Mutating an antibody against a DDI1-type aspartic peptidase domain

The target, an aspartic peptidase DDI1-type domain-containing protein from Ensete ventricosum: MVVTACITNSYVKCIMIDIGSSIDILYLDAFHELGMTNRDLIPMTSTLTGFTDDAITPEGVATLPVTFGDEPRIKTLMVHFMVVDLPSAYNVIIGRPTLNKLRAIVSTDHRSMKFPTSAGPGEIKNDPRELR

The starting antibody Fv: VH: DVQLQESGPSLVKPSQTLSLTCSVTGDSIASRAWSWIRKFPGNRLEYMGYVDFIGNTYYNPSLKSRISITRDTSKNQYYLDLNSVTTEDTATYYCANGSLSYWGQGTLVTVSA VL: DIVLTQSPATLSVTPGNSVSLSCRASQSIEKYLHWYQQKSHESPRLLIKYASTLLSGIPSRFSGSGSGTDFTLSINSVETEDFGMYFCQQTDDKPLTFGGGTKLEIK

Computed backbone of the complex, before any changes:
Amino acid sequence: MVVTACITNSYVKCIMIDIGSSIDILYLDAFHELGMTNRDLIPMTSTLTGFTDDAITPEGVATLPVTFGDEPRIKTLMVHFMVVDLPSAYNVIIGRPTLNKLRAIVSTDHRSMKFPTSAGPGEIKNDPRELR
Amino acid sequence: DVQLQESGPSLVKPSQTLSLTCSVTGDSIASRAWSWIRKFPGNRLEYMGYVDFIGNTYYNPSLKSRISITRDTSKNQYYLDLNSVTTEDTATYYCANGSLSYWGQGTLVTVSA
Amino acid sequence: DIVLTQSPATLSVTPGNSVSLSCRASQSIEKYLHWYQQKSHESPRLLIKYASTLLSGIPSRFSGSGSGTDFTLSINSVETEDFGMYFCQQTDDKPLTFGGGTKLEIK
Repeated sequence: MVVTACITNSYVKCIMIDIGSSIDILYLDAFHELGMTNRDLIPMTSTLTGFTDDAITPEGVATLPVTFGDEPRIKTLMVHFMVVDLPSAYNVIIGRPTLNKLRAIVSTDHRSMKFPTSAGPGEIKNDPRELR
Repeated sequence: DVQLQESGPSLVKPSQTLSLTCSVTGDSIASRAWSWIRKFPGNRLEYMGYVDFIGNTYYNPSLKSRISITRDTSKNQYYLDLNSVTTEDTATYYCANGSLSYWGQGTLVTVSA
Repeated sequence: DIVLTQSPATLSVTPGNSVSLSCRASQSIEKYLHWYQQKSHESPRLLIKYASTLLSGIPSRFSGSGSGTDFTLSINSVETEDFGMYFCQQTDDKPLTFGGGTKLEIK
């Protein structure tokens, strides 16, 4: 499921919602487009917390605010992104850590995600992907 | 696609304020950081500063007391003001996005009596 | 500020030959080094990001290598449209800084 969300007050397209992912990922190309520098990364140790793709060599961790939904039904979370230098059609992968914090219910059949907000249930539907 | 275009005077007298406008199309200026860079005679590039998407600014310490970067989200424009210019401020001025991947065409500003 | 030193200042080459341009940083910038081309009367054009990642639409004869303090831009079989200025630029820390440039000119 592909969505658009606001990361550090920038609207970021091509976000993959992946309930199969044990981590939240920010691709280095998207990190660059956000205007971030190496100083914005917390260096990683060689140990990953419980999961990895053997092909991933992380640059570090960036902790960024992410706002889901549209006013008035929004939720903002601090997301710990593993920043990776890999080619991807996506800018971001939102995995189980963030989906659990959001208390999201993802329907692949309806291509939608629902989550509680202070103003009532929020919903994000699959956003048509722009062809690259 | 994102496009940027600088506008403003090509000649400024010493001690005056240099004022430039960057007009942005193809993206909202509220969604990104936007930068000013200048190129001196002799091909030296200097990063001047940015305004971010919530209106906060960063200025190169070499310019901090003289520089101001502002924006008008309703016009989709952002601005450079450089106070108290001297002939050493003669340069081509560029606007660009935060990652410096999209640049305007550049505008030459000459500071001369 | 992080100083980037480019060498040589001018590089003369016959089209069809290959060249390498050097950029050296005053401290480690890991891979946070980018390469720009600027032809006469044009704006800088980003060629390579993060030392070695070629941007879409840039010919495959361009490549980048290096990490830490020593970086190289290579052009295999230089073409006539490649002549101009080349700058390195870093995003390790603020202020963002550029190298002094290398002029690539016809021999």

The site centers on target helical residues L28, D29, H32, E33, N38 and R39, flanked by N9 and S10 on the heavy-chain side and E59 and D85 on the light-chain side. Numbering is sequential along each chain. All structures and changes in binding here are predictions, not measurements. Each candidate is compared with the parent sequence, the best design up to that point.

1. Q: Heavy-chain S99 rests against target H32 and E33, while light-chain K49 forms a salt bridge with target D29 and touches H32. What does S99Y/K49R do?
A: The calculation strongly disfavors it, finding no reliable binding pose. Both side chains grow and may crowd the helix, though neither is tested alone.

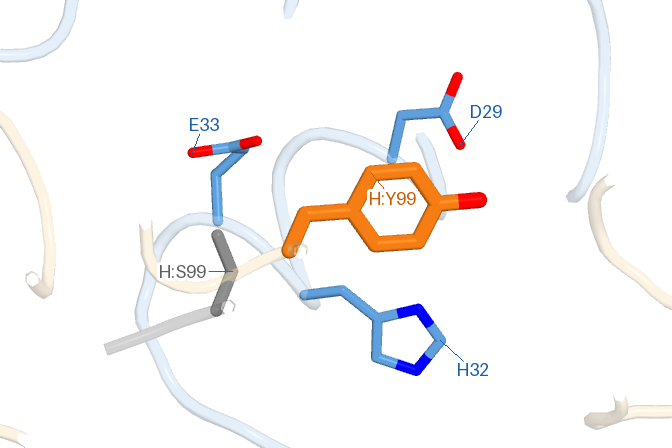
Heavy-chain S99Y near target D29, H32 and E33, with the old side chain gray, the new one orange and target residues blue. Dashes in these pictures mark polar contacts in a single prediction; the discussion ignores those that don't recur across predictions.

2. Q: Heavy-chain S101 only grazes target E33, which S99 also contacts. How does heavy-chain S99H/S101Y fare?
A: It is heavily disfavored, and no dependable complex emerges. Rings in place of small serines may leave CDR-H3 too bulky for the helix.

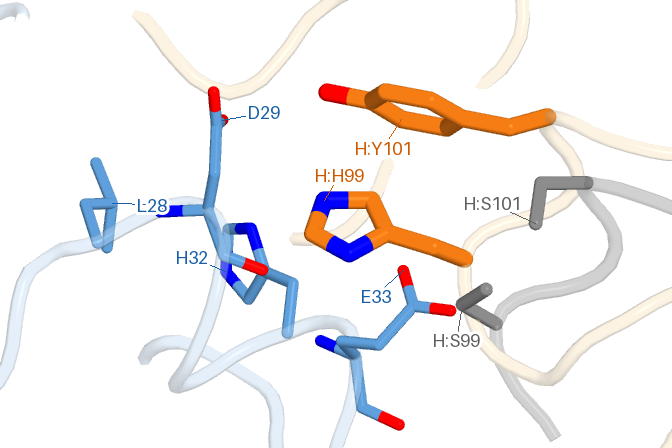
Heavy-chain S99H/S101Y with target L28, D29, H32 and E33.

3. Q: Light-chain Y32 lies against target N38 and hydrogen-bonds to it; light-chain T53 has no consistent contact. What follows from Y32F/T53D?
A: The calculation favors this candidate, which becomes the parent sequence. F32 keeps the packing without the hydrogen bond, while D53 sits near the like-charged target D85. Heavy-chain contacts shift too: D52 bonds to target N9, F53 trades target T8 for C6 and S10, and S31 loses its bond to S10. That rearrangement may help, but the local contacts do not explain the gain.

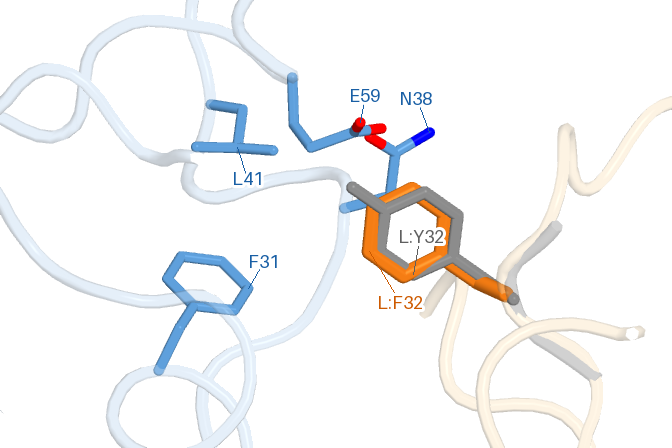
Light-chain Y32F with target F31, N38, L41 and E59.

4. Q: Heavy-chain S99 now also hydrogen-bonds to target E33, and light-chain Y50 leans on target L28 and H32. What about S99G/Y50L?
A: This pair is strongly disfavored, leaving the placement uncertain. Glycine removes a hydroxyl and leucine a flat ring, and either loss could loosen the hold on the helix.

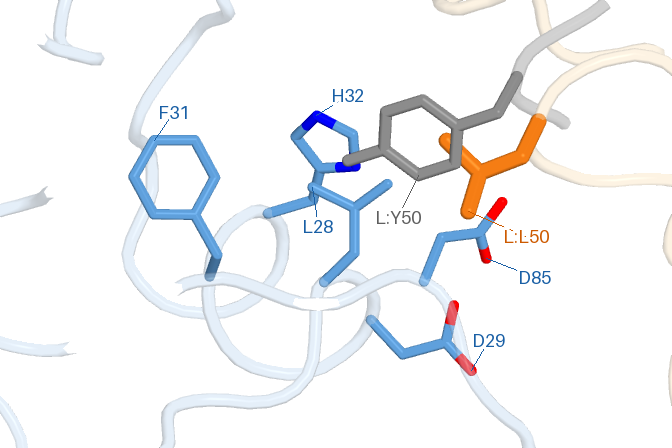
Light-chain Y50L with target L28, D29, F31, H32 and D85.

5. Q: Light-chain T91 makes a backbone-to-backbone hydrogen bond with target N38. What happens when heavy-chain S99, beside target H32 and E33, changes with it in S99P/T91P?
A: Sharply disfavored by the calculation, the candidate has no convincing pose. Proline restricts the backbone and lacks an amide hydrogen, so it may distort either loop.

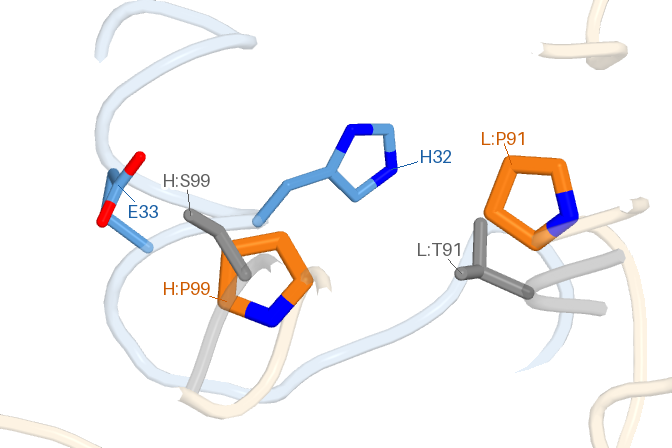
Heavy-chain S99P and light-chain T91P with target H32 and E33.

6. Q: Heavy-chain F53 covers target C6, N9, S10 and Y11, whereas light-chain L96 just brushes target T37. How does F53S/L96F compare?
A: It is strongly disfavored, with no trustworthy arrangement of the partners. Losing the broad F53 ring is a plausible cause, as is added bulk at light-chain 96.

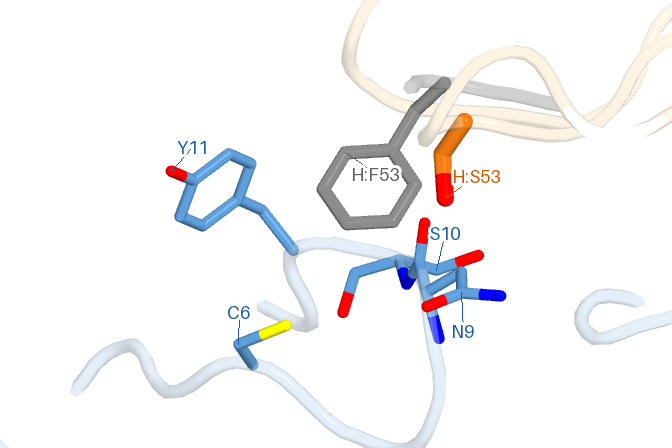
Heavy-chain F53S overlaid on the parent's pose, with target C6, N9, S10 and Y11.

7. Q: Starting from that same faint contact with target T37, what does light-chain L96R do alone?
A: The calculation disfavors it. R96 only skims target H32, G35 and M36. Light-chain Y50 gains a hydrogen bond to target D29, among other shifts, while light-chain K31 stops packing against target E59. Perhaps this spot suits a larger side chain poorly, especially a charge without a partner.

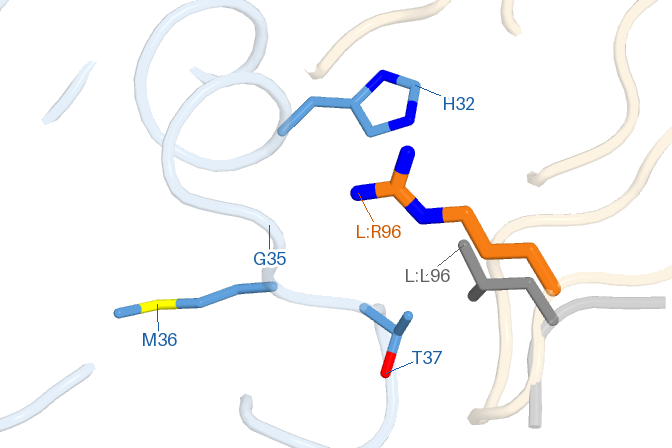
Light-chain L96R with target H32, G35, M36 and T37.

8. Q: Heavy-chain D52 hydrogen-bonds to target N9, light-chain E30 and T91 bond to target N38, and light-chain K31 pairs with target E59 and D85. What comes of heavy-chain D52N with light-chain E30K/K31E/T91S?
A: The set is heavily disfavored and yields no credible pose. K31E would put a negative charge against an acidic patch, a likely problem, though the other mutations may contribute.

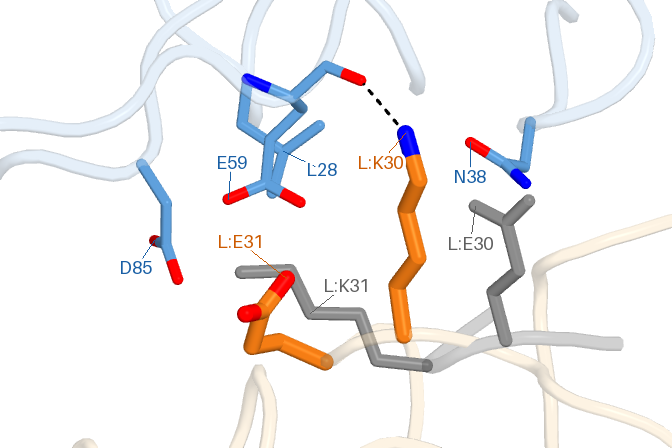
Light-chain E30K/K31E with target L28, N38, E59 and D85.

9. Q: Light-chain Y50 contacts target L28 and H32, and the light-chain T91 backbone holds target N38. How is Y50T/T91P judged?
A: The calculation strongly disfavors it and cannot place the antibody reliably. Threonine probably covers less of the helix than a ring, and proline may bend CDR-L3 away.

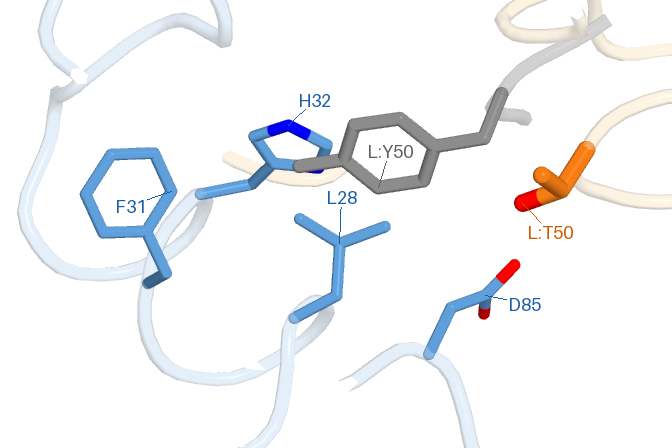
Light-chain Y50T with target L28, F31, H32 and D85.

10. Q: Light-chain E30, T91 and D92 hydrogen-bond to target N38, while D92 and D93 form salt bridges with target R39. What is the effect of E30D/T91A/D92G/D93S?
A: It is sharply disfavored, and the pose becomes doubtful. Removing the acids facing R39 while shortening their neighbors plausibly dismantles this polar network.

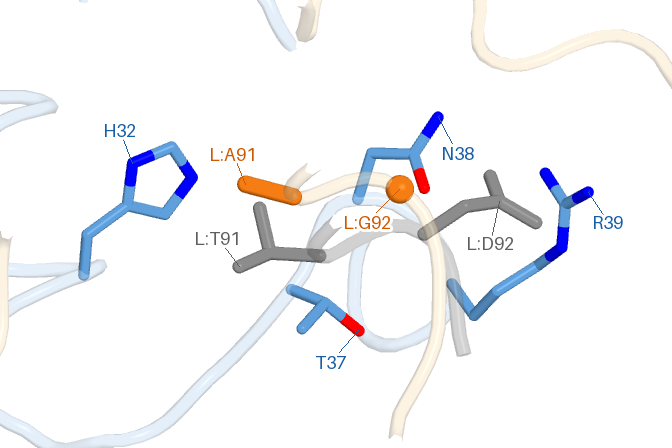
Light-chain T91A/D92G with target H32, T37, N38 and R39.

11. Q: Heavy-chain A30 is in marginal contact with target Y11, as is light-chain Q27 with target R39. What does A30F/Q27P bring?
A: The calculation is essentially indifferent, so the parent sequence stays. F30 still only grazes Y11 and P27 has no lasting contact, although light-chain F32 now reaches target L41. Neither new side chain appears to add useful surface.

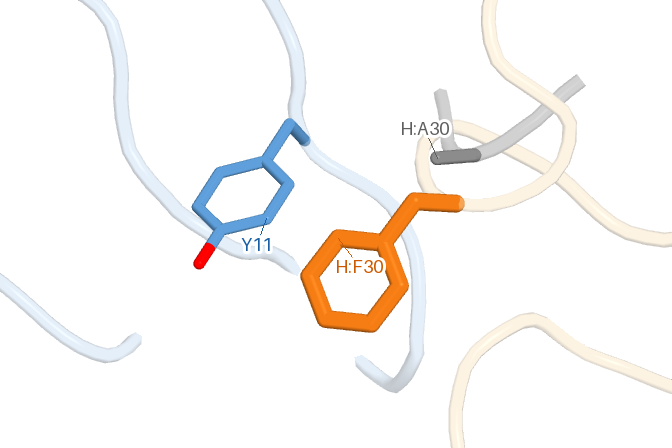
Heavy-chain A30F with target Y11.

12. Q: Heavy-chain A30 and S31 skim target Y11, heavy-chain I54 meets target N9, and light-chain Y50 rests on target L28 and H32. How does heavy-chain A30M/S31F/I54S with light-chain Y50F fare?
A: It is favored by the calculation and becomes the parent sequence. M30 and F31 both pack against Y11, and F50 preserves the tyrosine's contacts. S54 lets go of N9, as largely does heavy-chain D52, while heavy-chain N97 gains a hydrogen bond to target E33. Nonpolar cover for Y11 may explain the gain, but no mutation can be credited individually.

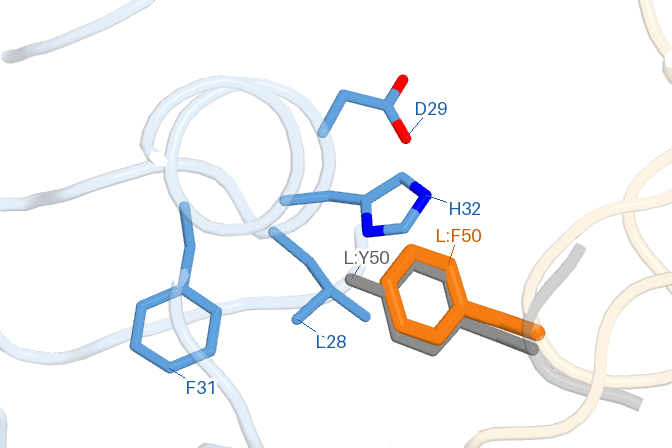
Light-chain Y50F with target L28, D29, F31 and H32.

13. Q: Heavy-chain D52 now lies at the fringe of target N9. What does D52H do?
A: The calculation strongly favors it, and it is carried forward. H52 packs against target N9 and L34 and hydrogen-bonds to S10 and the L34 backbone. The backbones of heavy-chain M30, R32 and A33 gain bonds to target Y11, S10 and E33, respectively, though light-chain D93 loses its salt bridge with target R39. A ring that both fills space and hydrogen-bonds seems to tie the target's strand to its helix, seating CDR-H1 alongside.

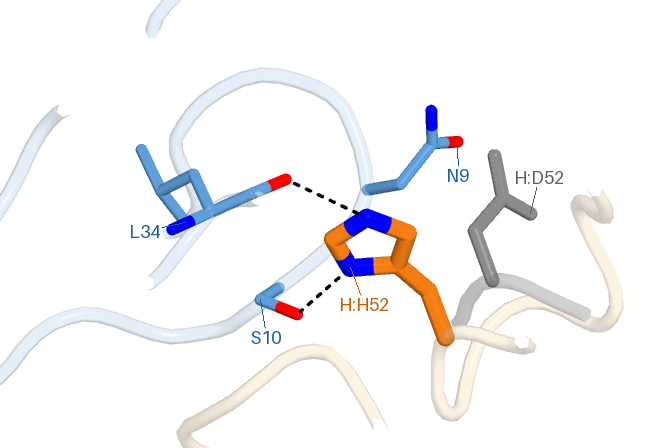
Heavy-chain D52H with target N9, S10 and L34.

14. Q: Heavy-chain R32 forms a salt bridge with target E33, to which the heavy-chain G98 backbone also bonds. Light-chain H34 and F50 touch target H32, with F50 also on L28. What about heavy-chain R32H/G98D with light-chain H34Y/F50T?
A: The combination is heavily disfavored, with no well-supported complex. It weakens the positive charge facing E33, adds an acid nearby and alters the rings around target H32; any of these could be responsible.

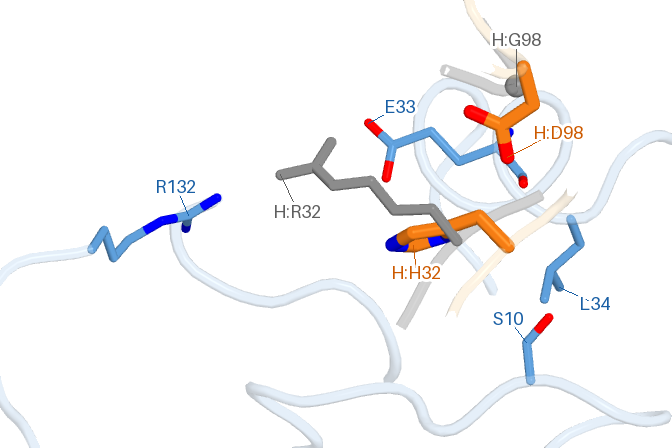
Heavy-chain R32H/G98D with target S10, E33, L34 and R132.

15. Q: Light-chain D92 hydrogen-bonds to target T37, N38 and R39 and pairs with the R39 charge. What does D92E change?
A: The calculation shows no real preference, and the parent sequence is kept. E92 reproduces those contacts, and additions elsewhere, including a restored salt bridge from light-chain D93 to R39, bring no clear benefit. Either acid length appears to fit.

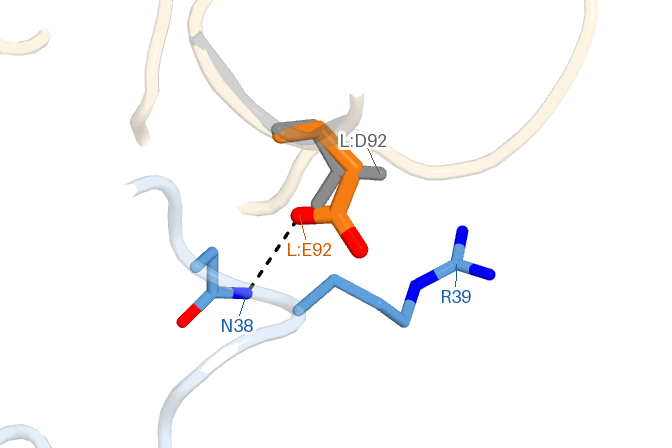
Light-chain D92E with target N38 and R39.

The best design is candidate 13, strongly favored over the start by the calculation. It carries heavy-chain A30M/S31F/D52H/I54S and light-chain Y32F/Y50F/T53D.

Its sequence: VH: DVQLQESGPSLVKPSQTLSLTCSVTGDSIMFRAWSWIRKFPGNRLEYMGYVHFSGNTYYNPSLKSRISITRDTSKNQYYLDLNSVTTEDTATYYCANGSLSYWGQGTLVTVSA VL: DIVLTQSPATLSVTPGNSVSLSCRASQSIEKFLHWYQQKSHESPRLLIKFASDLLSGIPSRFSGSGSGTDFTLSINSVETEDFGMYFCQQTDDKPLTFGGGTKLEIK

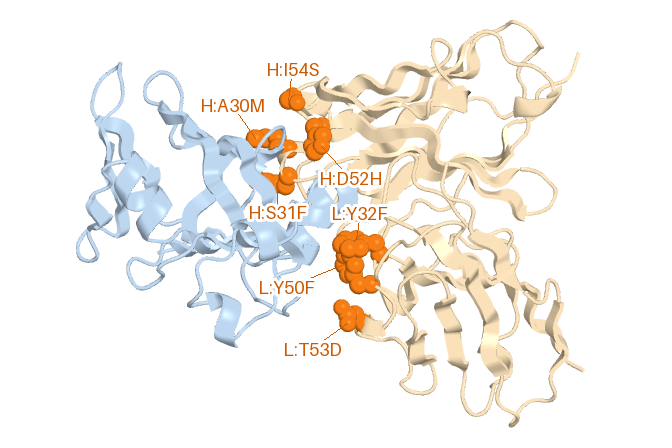
The whole final complex, with the target pale blue, the antibody pale orange and side chains that differ from the start as orange spheres.

For this target, the predictions favor histidine at heavy-chain 52, spanning target N9, S10 and L34, the one gain traced to a single mutation. Nearby, they favor nonpolar heavy-chain M30 and F31 against target Y11, with the F53 ring retained. Target E33 is held by positively charged heavy-chain R32, polar N97 and small G98 and S99.

On the light chain, the favored designs keep an aromatic ring at 50 against target L28 and H32, and another at 32 against N38, neither needing a hydroxyl. Light-chain K31 and K49 complement target E59, D85 and D29. Light-chain E30 and T91 hold target N38, and an acid at 92 meets R39.

The predictions argue against arginine at light-chain 96. They also discourage replacing heavy-chain S99 or light-chain T91, removing the contact rings, or losing the complementary charges, although those changes are tested only in combination.